Shaping a minibinder against a glutamine amidotransferase domain

A tyrosine stands on a helix of the target, beside a loop of aromatic, acidic and small polar residues. The target is a glutamine amidotransferase domain-containing protein from Bacteroidota, and the binder is a 63-residue design with two helices. All structures and outcomes here are computed, not measured.

Target: MKLLVFDNYDSFTYNIVQLLREAGADDITVVRNDRIALEAVGRFDKIILSPGPGIPSEAGILLPLIREYAPSKSILGVCLGEQAIGETFGASLKNLTDVYHGIASRIRITAPDPLFAGVPTEFDAGRYHSWIVSRDGLPDELQITAEDEAGQIMALAHRRYDVRGVQFHPESVLTPDGRKMIENWLKI

Starting binder: NRERLELARSQLRLMEERYNELAQEVARDRGSMSPAEYERRQQILRHMYSQITGQRRYIERNQ

That tyrosine is the target's Tyr14. Each step makes swaps in the binder's parent sequence, the best design up to that point.

Q: What do R40K and Y58F, both in helix 2, do?

A: They are predicted to be strongly deleterious, and the parent sequence stays. The binder docks differently: its Phe58 meets the target's Pro53, Gly54 and Glu58, whereas Tyr58 lay against Val173 and Leu174. Binder position 40 moves the opposite way, from grazing target Glu58 to touching Val173. Neither swap can be blamed alone.

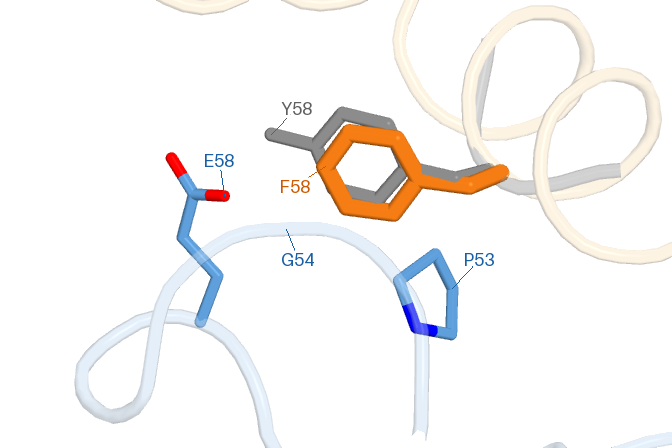
Y58F near target Pro53, Gly54 and Glu58, with the old binder overlaid on the new pose (old side chain gray, new orange, target residues blue). The close-ups each come from a single predicted structure, whose polar contacts are dashed; the description keeps to bonds found in a majority of the models.

Q: How do A8E and E25Y fare in helix 1?

A: The prediction is strongly deleterious, with no reliable placement of the binder, so both are dropped. Binder Ala8 had rested on target Val173, and Glu25 had formed a salt bridge with target Arg32. Adding charge beside a hydrophobic residue or removing the ion pair could each be costly.

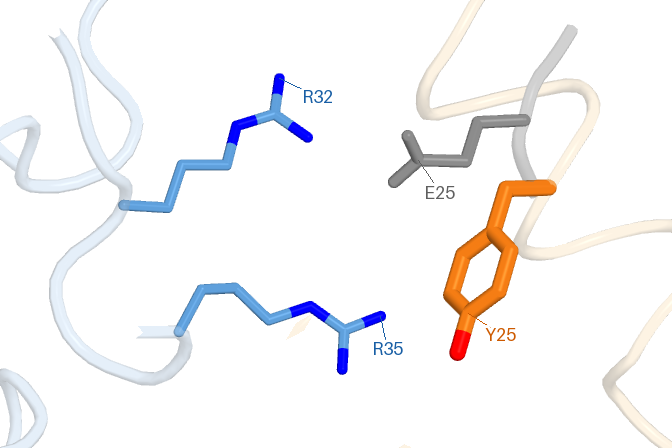
E25Y with target Arg32 and Arg35.

Q: What about Y58L alone?

A: It is predicted to be neutral and is not kept. The binder's leucine only brushes target Val173 and Leu174, so the tyrosine's closer packing apparently adds little.

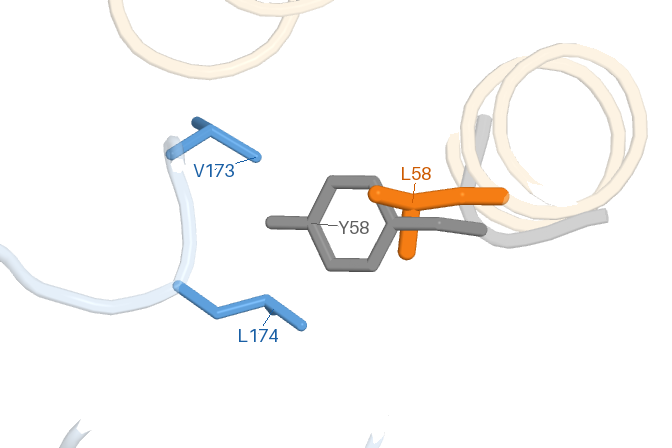
Y58L with target Val173 and Leu174.

Q: What follows from L7E and E21L in helix 1?

A: A strongly deleterious effect is predicted, and the parent sequence stands. Binder Leu7 had covered target Val173; in a changed pose, Glu7 hydrogen-bonds to target Asn95. Binder Leu21 cannot make the glutamate's hydrogen bond to target Tyr14. Either loss might unseat the helix.

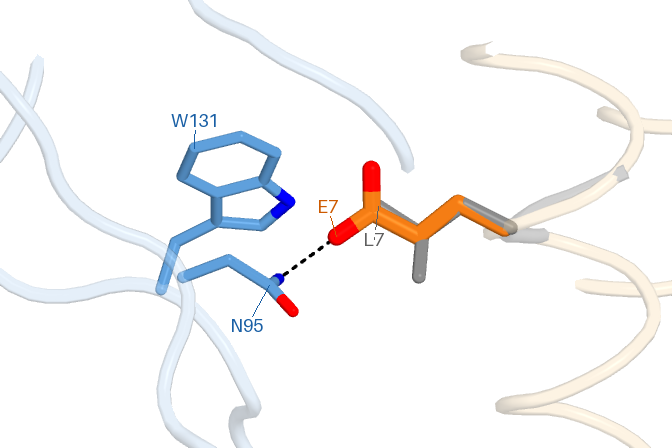
L7E with target Asn95 and Trp131, the old binder overlaid on the new pose.

Q: How do Q51N and Y58N affect helix 2?

A: They are predicted to be deleterious and are discarded. Binder Gln51 reached target Asp10, Ser11 and Phe12, while the shorter asparagine holds only Ser11. Binder Asn58 hardly reaches target Val173 and Leu174. Since leucine was tolerated with similarly faint contact, suspicion falls on lost reach at 51 or added polarity at 58.

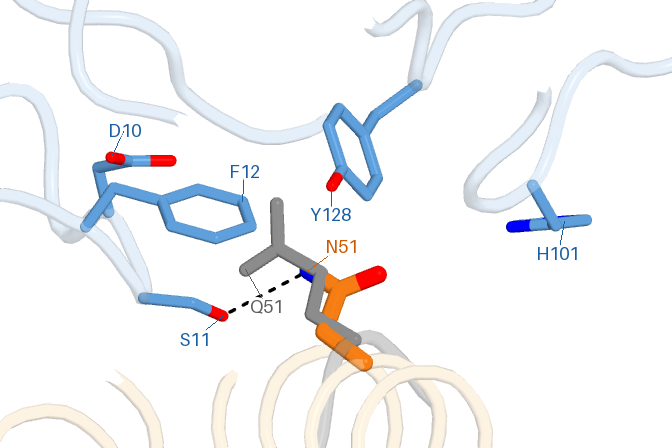
Q51N with target Asp10, Ser11, Phe12, His101 and Tyr128.

Q: And R41V with Q51H, in the same helix?

A: This step is predicted to be beneficial and supplies the new parent sequence. Binder His51 loses the glutamine's hydrogen bond to target Asp10 but still bonds to Ser11 and lies against Phe12. Binder Val41 gives up the arginine's contacts with target Tyr9 and Asp34, but also removes a positive charge near target Arg32 and Arg35. Eased repulsion may help, though the swaps' shares cannot be separated.

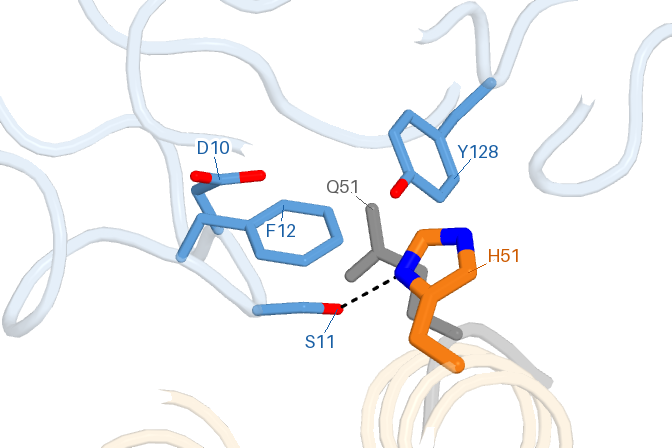
Q51H with target Asp10, Ser11, Phe12 and Tyr128.

Q: What happens with L14Q and E25P in helix 1?

A: Both are rejected, the pair being predicted to be strongly deleterious. Binder Leu14 nestled against target Tyr14, Asn15 and Gln18, whereas glutamine just skims the first two. Binder Pro25 forfeits salt bridges to target Arg32 and Arg35, and proline may also distort the helix.

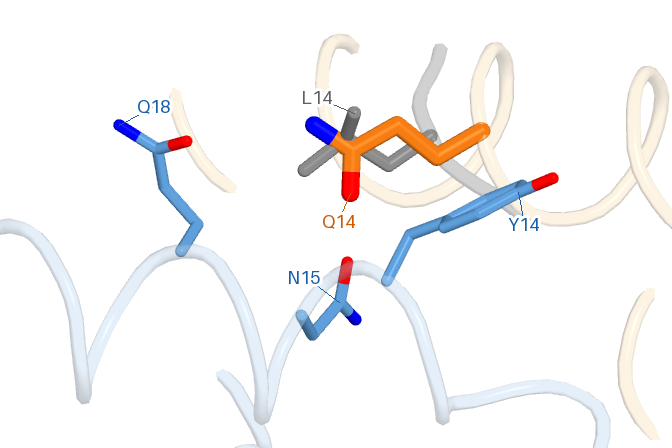
L14Q with target Tyr14, Asn15 and Gln18.

Q: What is the effect of A8V and E21D in helix 1?

A: It is predicted to be neutral, leaving the parent sequence unchanged. Binder Val8 sits on target Val173 as alanine did, and Asp21 retains the hydrogen bond to target Tyr14. Each swap preserves its position's chemistry, which may explain the tolerance.

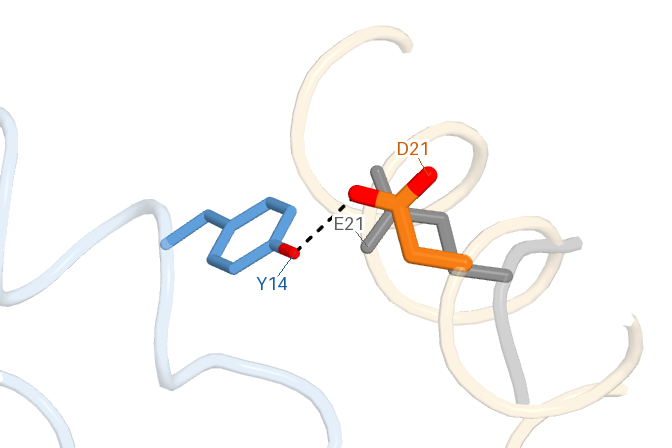
E21D with target Tyr14.

Q: How does the binder take R18F in helix 1 and R40P in helix 2?

A: The pair is predicted to be strongly deleterious, gives no dependable pose, and is set aside. Binder Arg18 had paired with target Asp7 and hydrogen-bonded to the backbone of Asp10; a phenylalanine side chain can do neither. Binder Arg40 made little contact, but proline could disrupt its helix, so the cause is unresolved.

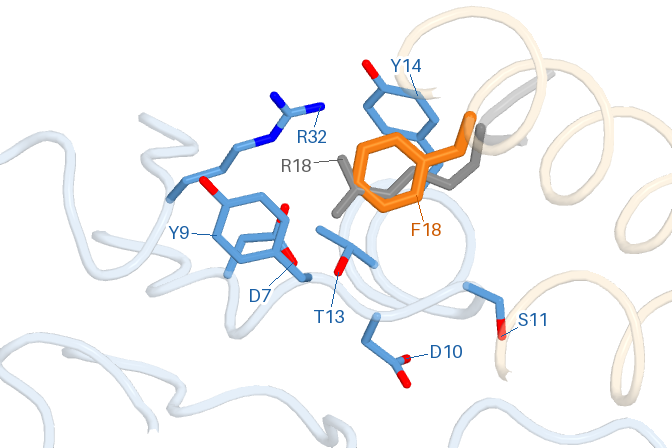
R18F with target Asp7, Tyr9, Asp10, Ser11, Thr13, Tyr14 and Arg32.

Q: What do H47Y and G54T do in helix 2?

A: They are predicted to be beneficial, and both join the parent sequence. Binder His47 only grazed target Ser11 and Pro53. Tyr47 lies along target Gly52 and Pro53 and hydrogen-bonds to Asp10 and the Gly52 backbone. Binder Thr54 lightly touches target His101 and Gly102, where glycine had no lasting contact. The tyrosine is the likelier contributor, though it is not tested alone.

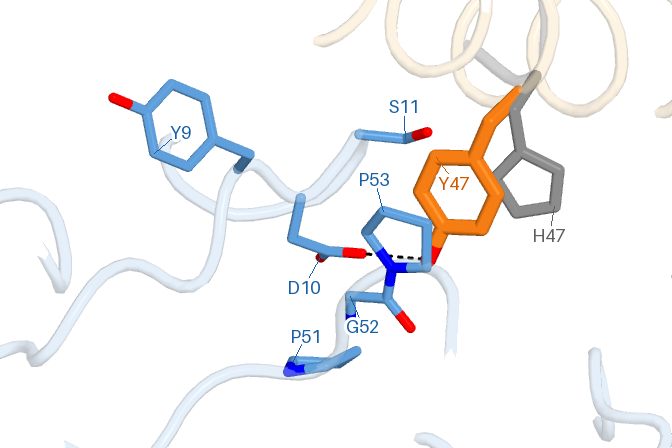
H47Y with target Tyr9, Asp10, Ser11, Pro51, Gly52 and Pro53.

Q: What comes of E21K in helix 1 and R40S in helix 2?

A: The predicted result is strongly deleterious, so neither is retained. Binder position 21 loses its hydrogen bond to target Tyr14. Binder Arg40 had by now been bonding to the backbone of target Glu58, but Ser40 ends up against Val173 in a different pose. Either lost bond could matter.

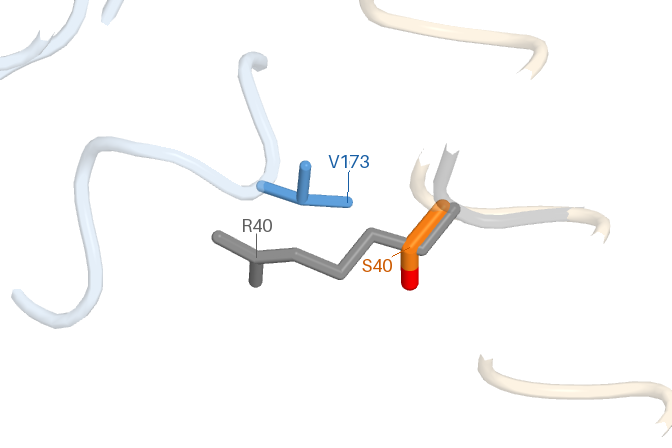
R40S with target Val173, the old binder overlaid on the new pose.

Q: What does R18Y do by itself?

A: It is predicted to be beneficial and is carried forward. Binder Arg18 paired with target Asp7 but placed a positive charge near target Arg32. Tyrosine hydrogen-bonds to both and packs against them and target Tyr14. An uncharged ring with a hydroxyl seems to suit this patch of mixed charge; the phenylalanine tried earlier lacks that hydroxyl.

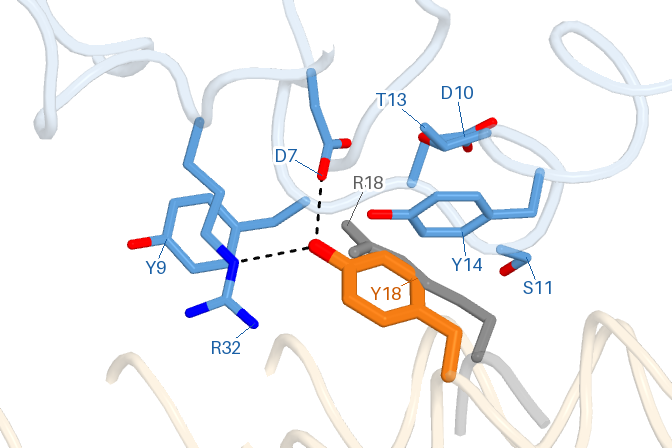
R18Y with target Asp7, Tyr9, Asp10, Ser11, Thr13, Tyr14 and Arg32.

Q: How do E6A in helix 1 and H51E in helix 2 fare?

A: They are predicted to be neutral and are not adopted. Binder position 6 has no persistent contact either way. Binder Glu51 keeps the histidine's contacts with target Ser11 and Phe12 and adds a hydrogen bond to the Ser11 backbone, perhaps offset by repulsion from target Asp10.

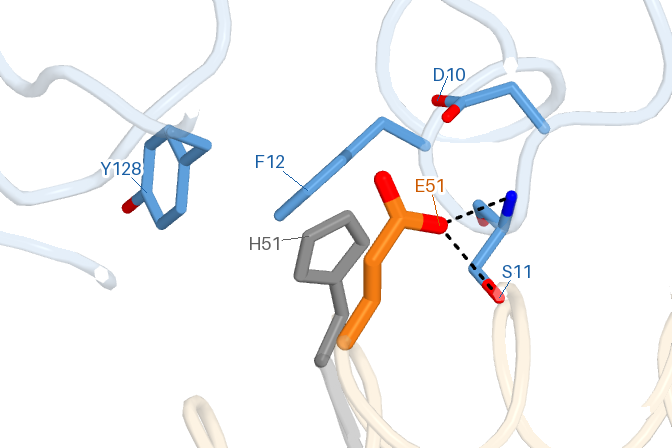
H51E with target Asp10, Ser11, Phe12 and Tyr128.

Q: What if H51E is paired with Q43R in helix 2?

A: The prediction is again neutral, and the parent sequence remains. Neither Gln43 nor Arg43 of the binder steadily engages the target, and Glu51 behaves as before. Binder Arg40 trades its bond to target Glu58 for a salt bridge with Asp34, without evident gain.

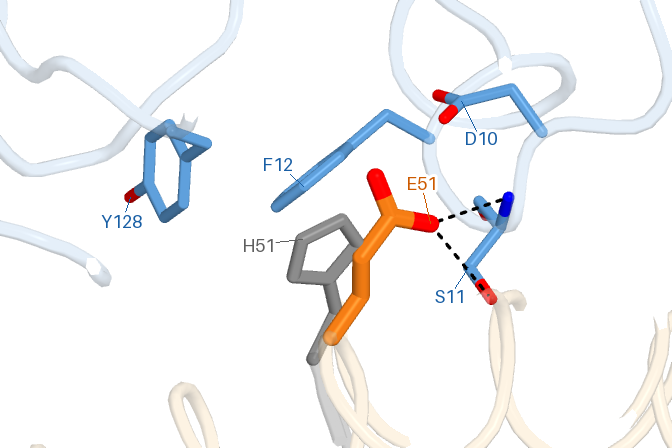
H51E with target Asp10, Ser11, Phe12 and Tyr128.

Q: What does Y18I do by itself?

A: It is predicted to be deleterious, so tyrosine stays. Binder Ile18 still leans on target Tyr14 but loses the packing and hydrogen bonds with Asp7 and Arg32. Hydrophobic contact alone appears to serve this position less well.

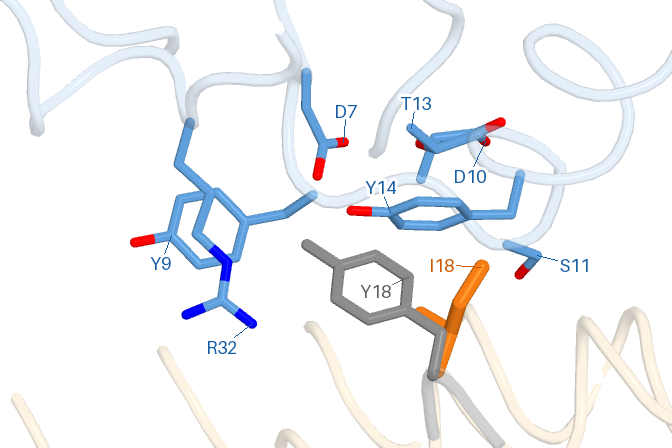
Y18I with target Asp7, Tyr9, Asp10, Ser11, Thr13, Tyr14 and Arg32.

The best design carries R18Y, R41V, H47Y, Q51H and G54T. Its interface is confidently modelled, and it is predicted to bind far better than the start.

Final binder: NRERLELARSQLRLMEEYYNELAQEVARDRGSMSPAEYERVQQILRYMYSHITTQRRYIERNQ

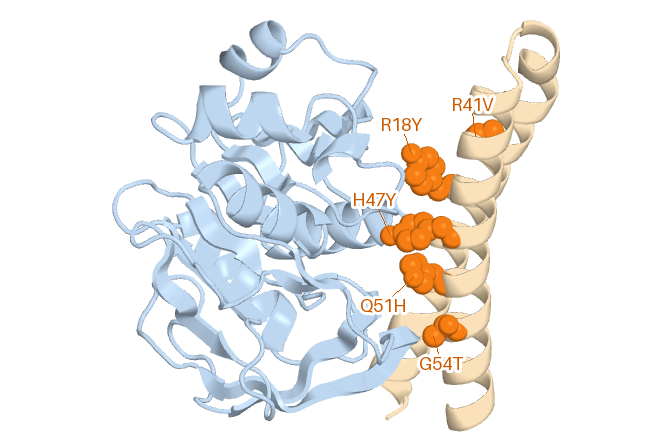
The final complex, with the target pale blue, the binder pale orange, and side chains that differ from the start as orange spheres.

The predictions favor tyrosine at binder position 18, bridging target Asp7 and Arg32 beside Tyr14, and this is the only gain traced to a single swap. Evidence from paired swaps favors another tyrosine at 47, between target Asp10 and Pro53, and a polar side chain at 51 that reaches both target Ser11 and Phe12. It also favors nonpolar residues at 7 and 8 over target Val173, leucine at 14 against target Tyr14, and acids at 21 and 25 facing target Tyr14 and Arg32. Arginine is the safest choice at 40, and 58 accepts tyrosine or leucine. The predictions suggest avoiding positive charge near target Arg32, acids over Val173, prolines within the helices, and a purely hydrophobic side chain at binder position 18.